# Substitutions in a minibinder against a Brachyspira PepSY-like protein

A loop tryptophan marked one edge of the site on the target, a PepSY-like domain-containing protein from Brachyspira. A second loop offered a phenylalanine, and the strands mixed acidic and hydrophobic side chains. All structures and binding effects here were model predictions, and experiments could disagree.

Target sequence: MQLSSIPQNAQNFIKQHFANVKVTFIERDWEDIEVYLENGTQIDFFPNGDWKEVKCYGNMPATILPANVMNTIRRTYPNAAIIKIEKQFTIFEIKLNNMMELYVDNNGQLLGQKWDD

Starting binder, 77 residues: SMSKKEIKEELKKILKEVKELYLEVEGDKEAALRMHLITKDIRKAIKNPSEKSLEEIKEKLKELRELVEEVKKKRKQ

Predicted structure:
């Protein structure tokens, strides 16, 4: 499956946040579009091309999440790195390298957190 | 007893219902969080279907329906 065959907004997302990283593989899982990058990053998109999940080892771009959501994460765990982000229904789920999961709304309100053991 | 295929199809129907319920109560933060969490459970169950996981998800769906009705009732006041 070629990059040009996925929705334009998904293509733009990859160009905007992962400009210097080549796409190695694209496939469609029953509902989702799964994109694999050469650095091991995986990006899942909803069928309409909106981003659903980003798993990124080492260098999660700071520009994907809204600034207010990023501020909440940094206030809560200022020294932890983000390794996975996921969204649906205006809820952001953030997995940190300290094994915590945070749930933040689109206004930056922390709704909850749990240890992901 | 249900086959793996039948369980997957039921889970997909439940996922569709959750998406429809979301539209009924847009803006409610508690409902949105519950819908996010049940959707994550549904997607996990589709990858490894079992009657136990389907039963657990049906129970969560029942609770979600009750929450949606409470939100709708409060909005009408």

The binder's first helix lay against target Trp30 and Phe89, while its second met target Ile91, Glu93, Tyr103 and Asp105. Each variant was made from, and compared with, the best design so far.

## p.Tyr22Ile/p.Lys29Arg/p.Leu33Trp/p.Arg43Ile

This variant was predicted to bind far more weakly. The original side chains had met target Phe89, Asp105, Tyr103 and Gln88, respectively. The new complex could not be modelled reliably, and no single substitution could be blamed.

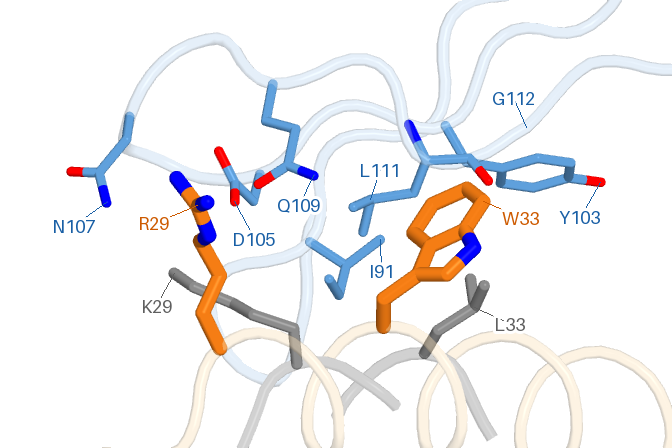
p.Lys29Arg and p.Leu33Trp are overlaid on the earlier pose near target Tyr103 and Asp105, with old side chains gray, new ones orange and target residues blue. These views use one predicted model apiece and draw its polar contacts as dashes; the discussion ignores those that don't recur across predictions.

## p.Leu33Glu/p.Lys40Phe

These substitutions were expected to reduce affinity sharply. Binder Leu33 had rested against target Tyr103, and binder Lys40 had formed salt bridges with target Glu93 and Glu101. No dependable pose emerged. Adding an acid and removing a positive charge plausibly suited this acidic surface poorly.

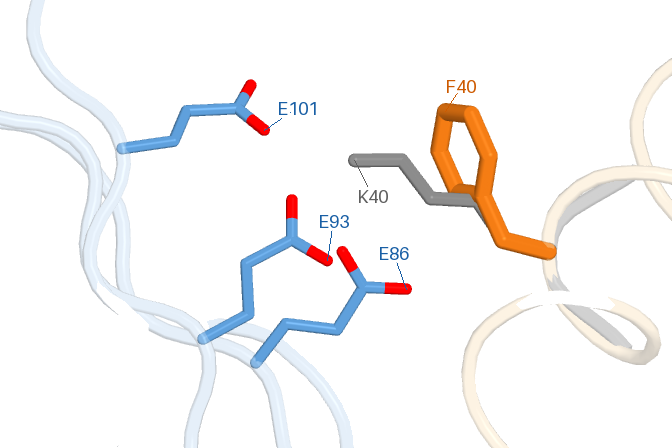
p.Lys40Phe is overlaid on the earlier pose beside target Glu86, Glu93 and Glu101.

## p.Arg43Lys

Lysine here made a poorer predicted binder. It traded arginine's hydrogen bond to target Gln88 for a salt bridge with target Asp32, and remained near the like-charged target Lys52. In this setting, the new ion pair apparently did not repay the loss.

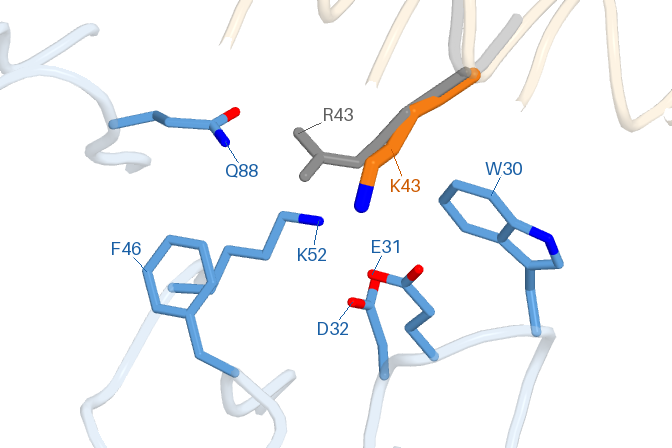
p.Arg43Lys is shown with target Asp32, Lys52 and Gln88.

## p.Lys29Asn

Predicted affinity was essentially unchanged. Asparagine replaced the salt bridge to target Asp105 with a hydrogen bond and also touched target Leu111, suggesting that a neutral polar group could serve here. The starting design was retained.

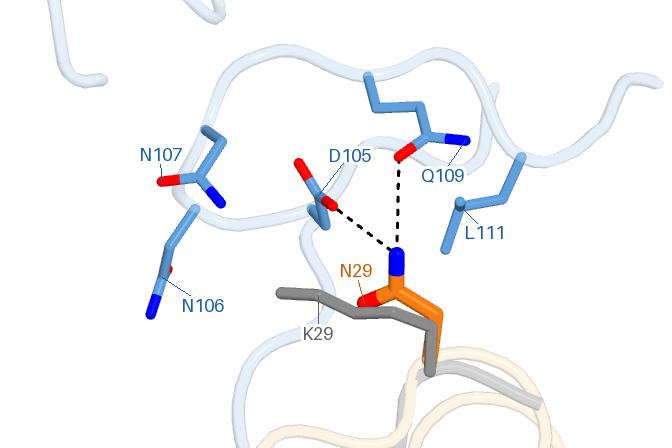
p.Lys29Asn is shown with target Asp105, Asn106 and Leu111.

## p.Tyr22Phe/p.Glu30Ile/p.His36Phe/p.Arg43Tyr

This combination was expected to be a weaker binder. Binder Phe22 kept the contact with target Phe89, and binder position 30 stayed off the interface. Binder Phe36 spread across target Gln88, Ile91, Glu93 and Tyr103, while binder Tyr43 leaned against target Phe46 and Gln88. However, the hydrogen bonds from positions 36 and 43 disappeared, as did binder Lys19's salt bridge to target Glu31. The individual effects could not be separated.

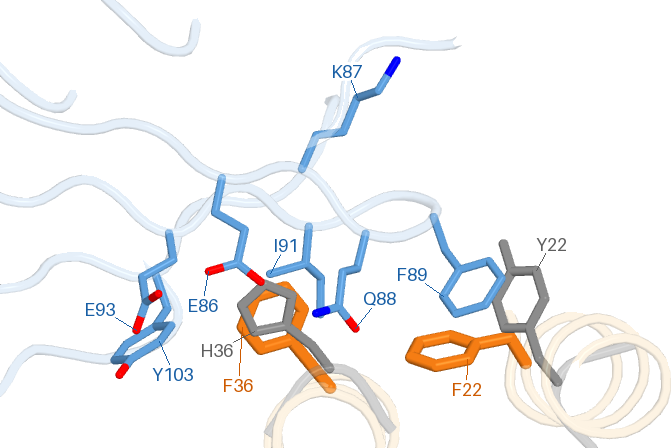
p.His36Phe and p.Tyr22Phe are shown with target Gln88, Phe89, Ile91, Glu93 and Tyr103.

## p.Thr39Leu

The leucine variant was predicted to bind more weakly. Threonine had only grazed target Gln88 and Phe89. Leucine pressed against both, but binder Val18 lost its contact with that phenylalanine, so the extra bulk may have disturbed the neighbouring fit.

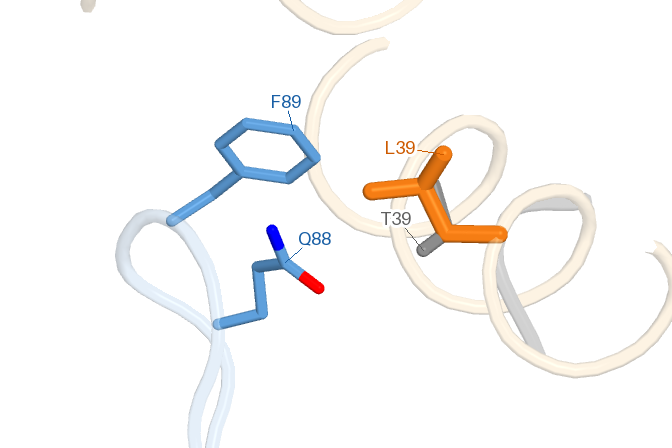
p.Thr39Leu is shown with target Gln88 and Phe89.

## p.Leu15Tyr

This substitution was expected to enhance affinity, and it was carried forward. Leucine had simply rested against target Trp30. Tyrosine kept that contact and added hydrogen bonds to target Glu31 and Gln88, probably because a ring tipped with a hydroxyl could serve both aromatic and polar neighbours. Binder Thr39 also gained a hydrogen bond to target Gln88, although binder Lys19 lost its salt bridge.

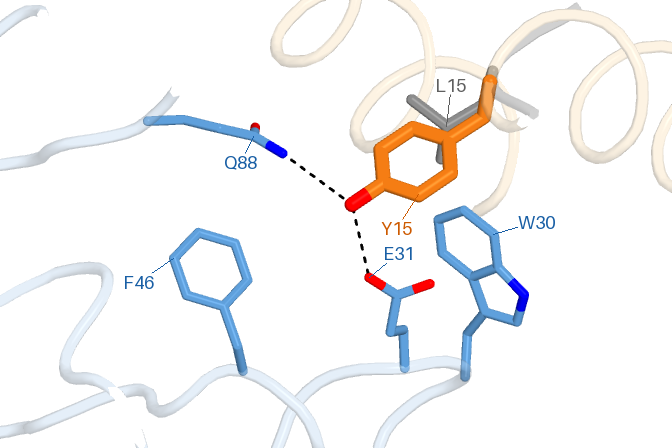
p.Leu15Tyr is shown with target Trp30, Glu31 and Gln88.

## p.Met35Tyr

Tyrosine at this position gave a far poorer predicted binder. Methionine had lain against target Phe89, but the variant could not be placed on the target with confidence. A large, rigid ring may not have fitted where the flexible chain had.

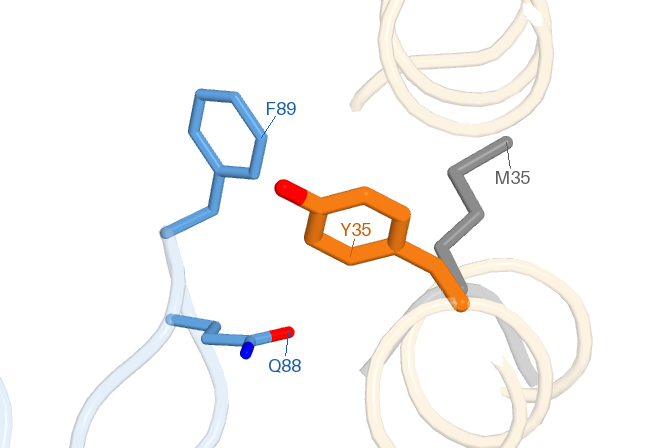
p.Met35Tyr is shown with target Gln88 and Phe89.

## p.Lys40Gln

This change was expected to reduce affinity. Lysine had paired with target Glu86, Glu93 and Glu101, despite target Lys84 nearby. Glutamine hydrogen-bonded only to Glu86, and binder Thr39 and Arg43 lost their hydrogen bonds to target Gln88. The acidic cluster appeared to prefer a charged partner.

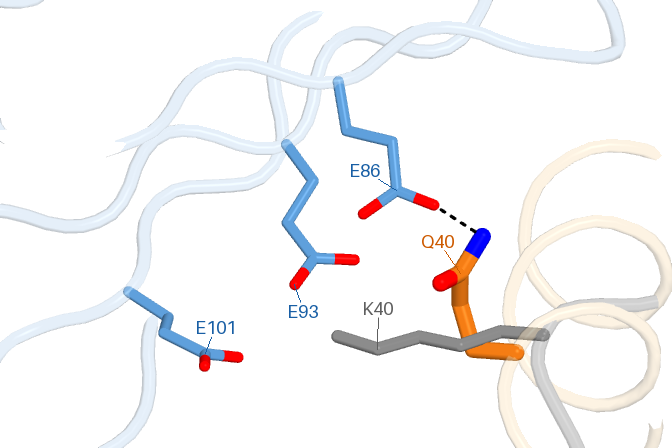
p.Lys40Gln is shown with target Glu86, Glu93 and Glu101.

## p.Lys19Arg

The arginine variant was expected to be a weaker binder. It preserved lysine's contact with target Phe89 and added a hydrogen bond to target Gln88. Binder Tyr15 lost its own bond to that glutamine, suggesting competition, and binder Lys47 lost a salt bridge to target Asp29.

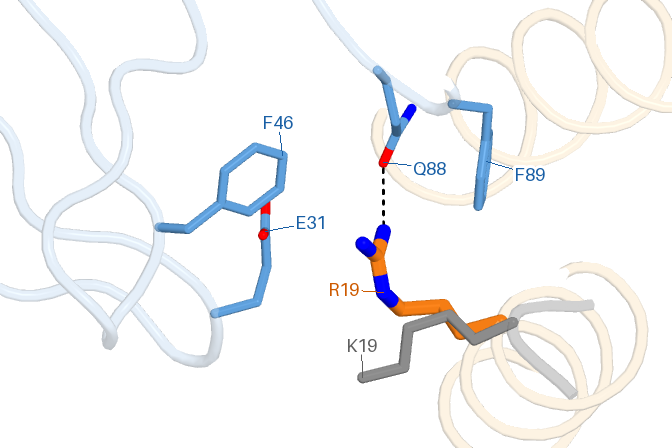
p.Lys19Arg is shown with target Glu31, Gln88 and Phe89.

## p.Tyr22Phe/p.His36Phe

This pair was predicted to bind more tightly and joined Tyr15 in the best design so far. Binder Phe22 met target Phe89 as tyrosine had. Binder Phe36 gave up histidine's hydrogen bond to target Glu93 but covered a broader patch, comprising target Glu86, Lys87, Gln88, Ile91, Glu93 and Tyr103. That wider burial may have helped, though neither substitution was tested alone. Both had appeared in an earlier losing combination, which had also altered binder positions 30 and 43 and lacked Tyr15.

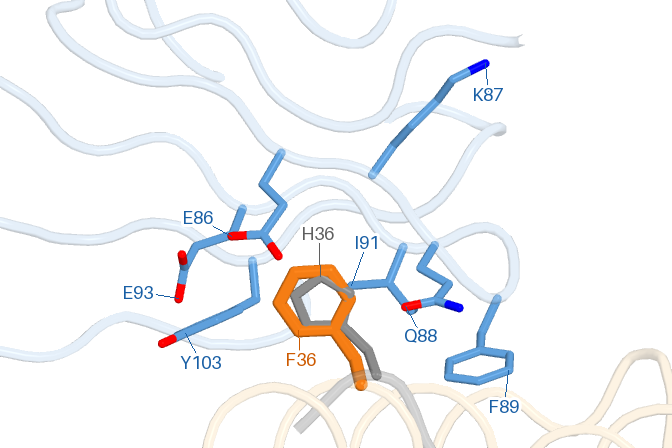
p.His36Phe is shown with target Glu86, Lys87, Gln88, Ile91, Glu93 and Tyr103.

## p.Met35Ala/p.Ser50Thr

This variant was predicted to bind about as tightly and was not kept. Alanine still reached target Phe89, while binder loop position 50 made no lasting target contact either way. Position 35 thus seemed to tolerate a smaller side chain much better than it had tolerated tyrosine.

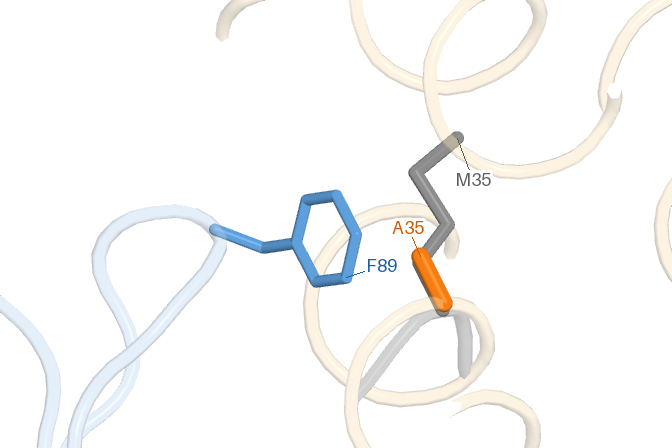
p.Met35Ala is shown with target Phe89.

## p.Val18Ile/p.Asn48Ala

Together these were expected to make a much weaker binder. Isoleucine touched target Phe89 as valine had, and binder loop position 48 stayed clear of the target. Yet the pose shifted: binder Lys12 and Tyr15 left target Trp30, and Tyr15 lost its bond to target Gln88. Crowding by the added methylene was one possibility, but an indirect effect of the loop change could not be excluded.

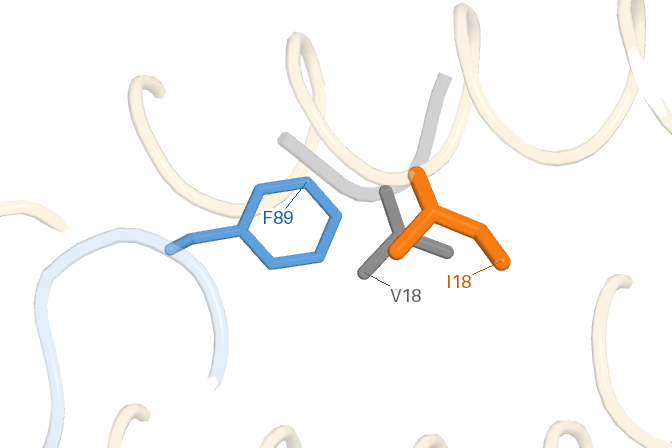
p.Val18Ile is shown with target Phe89, with the old binder overlaid on the new pose.

## p.Lys12Tyr/p.Ile46Lys

Expected affinity stayed about level, and the pair was set aside. Both binder positions remained against target Trp30. Tyr12 added a hydrogen bond to target Glu31, and Lys46 added a salt bridge to target Asp29. Meanwhile binder Tyr15 lost its bonds to target Glu31 and Gln88, so gains and losses may have cancelled.

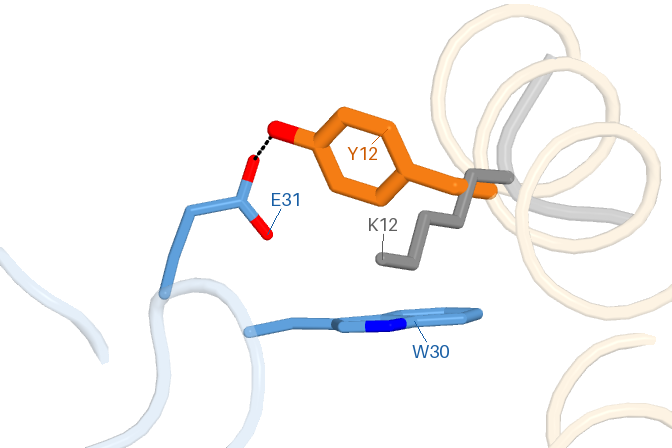
p.Lys12Tyr is shown with target Trp30 and Glu31.

## p.Leu33Ile/p.Leu37Ile

The double isoleucine variant was a poorer predicted binder. Both leucines had rested against target Tyr103. Binder Ile33 stayed there and reached target Leu111, but binder Ile37 only brushed the ring, and binder Lys40 lost its salt bridge to target Glu86. Branching closer to the backbone may have shortened the reach and suited the helix less well.

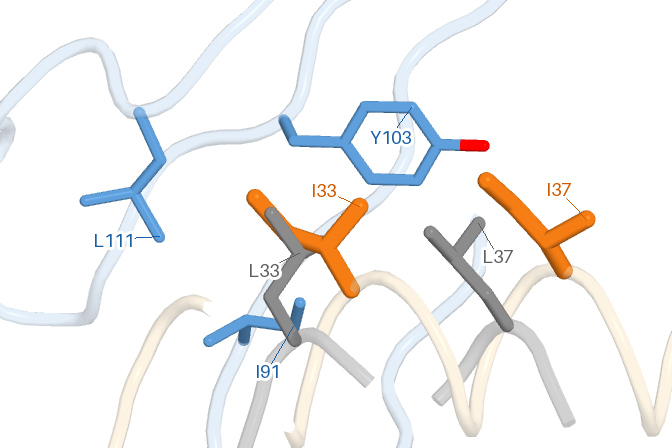
p.Leu33Ile and p.Leu37Ile are shown with target Ile91, Tyr103 and Leu111.

## p.Lys12Gly/p.Ala32Leu/p.Leu33Tyr/p.Lys40Arg

This set was expected to reduce affinity greatly. Binder Gly12 lost target Trp30, while the bulkier binder Leu32 and Tyr33 kept their hold on target Ile91 and Tyr103, respectively, and extended to target Leu111. In the shifted pose, binder Arg40 lacked lysine's salt bridges and sat near the like-charged target Lys114. Binder Tyr15 lost its tryptophan contact and hydrogen bonds. Which substitution drove the movement remained unclear.

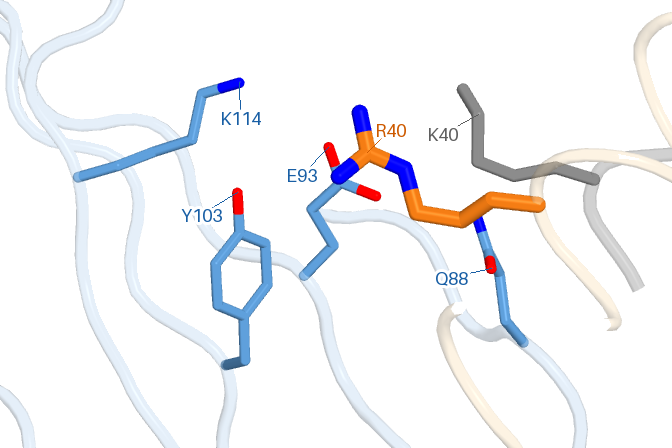
p.Lys40Arg is shown with target Glu93, Tyr103 and Lys114, with the old binder overlaid on the new pose.

## p.Lys29Ser/p.Thr39Ser/p.Arg43Lys/p.Arg75Glu

This variant was expected to be a stronger binder and was kept. Binder Ser29 replaced the salt bridge to target Asp105 with a hydrogen bond and touched target Leu111, much as asparagine had. Binder Ser39, like threonine, only skimmed target Gln88 and Phe89, and binder Glu75 lay off the interface in the third helix.

Binder Lys43 formed salt bridges with target Asp32 and Asp44, replacing arginine's links to target Glu31, Glu86 and Gln88. Alone in the starting design, this substitution had lowered predicted affinity, so either its value depended on context or the accompanying changes outweighed it.

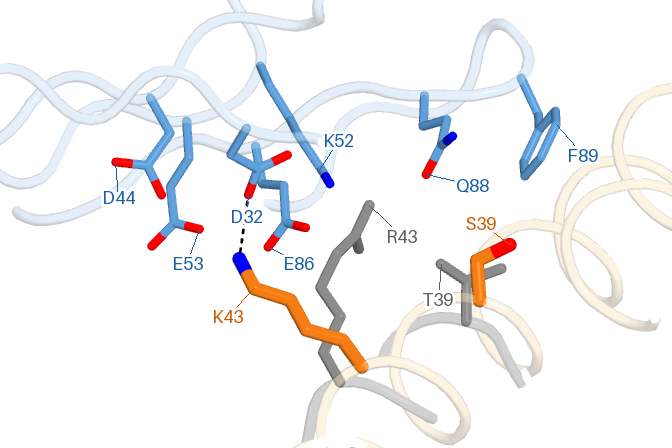
p.Arg43Lys and p.Thr39Ser are shown with target Asp32, Asp44, Lys52, Glu86, Gln88 and Phe89.

## The resulting design

The best design overall carried p.Leu15Tyr/p.Tyr22Phe/p.Lys29Ser/p.His36Phe/p.Thr39Ser/p.Arg43Lys/p.Arg75Glu. It was predicted to bind far more tightly than the starting design, with a confidently modelled interface.

Final sequence: SMSKKEIKEELKKIYKEVKELFLEVEGDSEAALRMFLISKDIKKAIKNPSEKSLEEIKEKLKELRELVEEVKKKEKQ

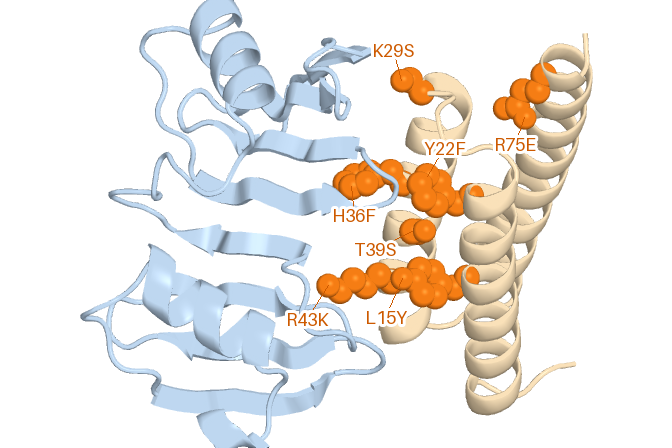
The final complex is shown with the target pale blue, the binder pale orange and side chains that differ from the start as orange spheres.

## What the predictions favored

Around target Trp30, the predictions favored tyrosine at binder position 15, flanked by Lys12 and Ile46 and hydrogen-bonded to target Glu31 and Gln88. This was the only gain isolated to a single substitution. Target Phe89 was best enclosed by binder Val18, Lys19, Phe22 and Met35, with a small residue at 39. Arginine at 19, tyrosine at 35 and leucine at 39 each lowered predicted affinity, arguing against extra bulk there.

Over target Ile91 and Tyr103, the favored arrangement was phenylalanine at binder position 36, alanine at 32 and leucines at 33 and 37. Target Glu86 and Glu93 called for lysine at binder position 40, where every replacement came in a poorer predicted binder. A small polar residue at binder position 29 sufficed for target Asp105. Position 43 did best with a positive side chain, though the choice of lysine or arginine appeared to depend on context.

Above all, the predictions argued against adding a contact at the cost of an established one, particularly the hydrogen bonds of binder Tyr15 or the salt bridges of binder Lys40.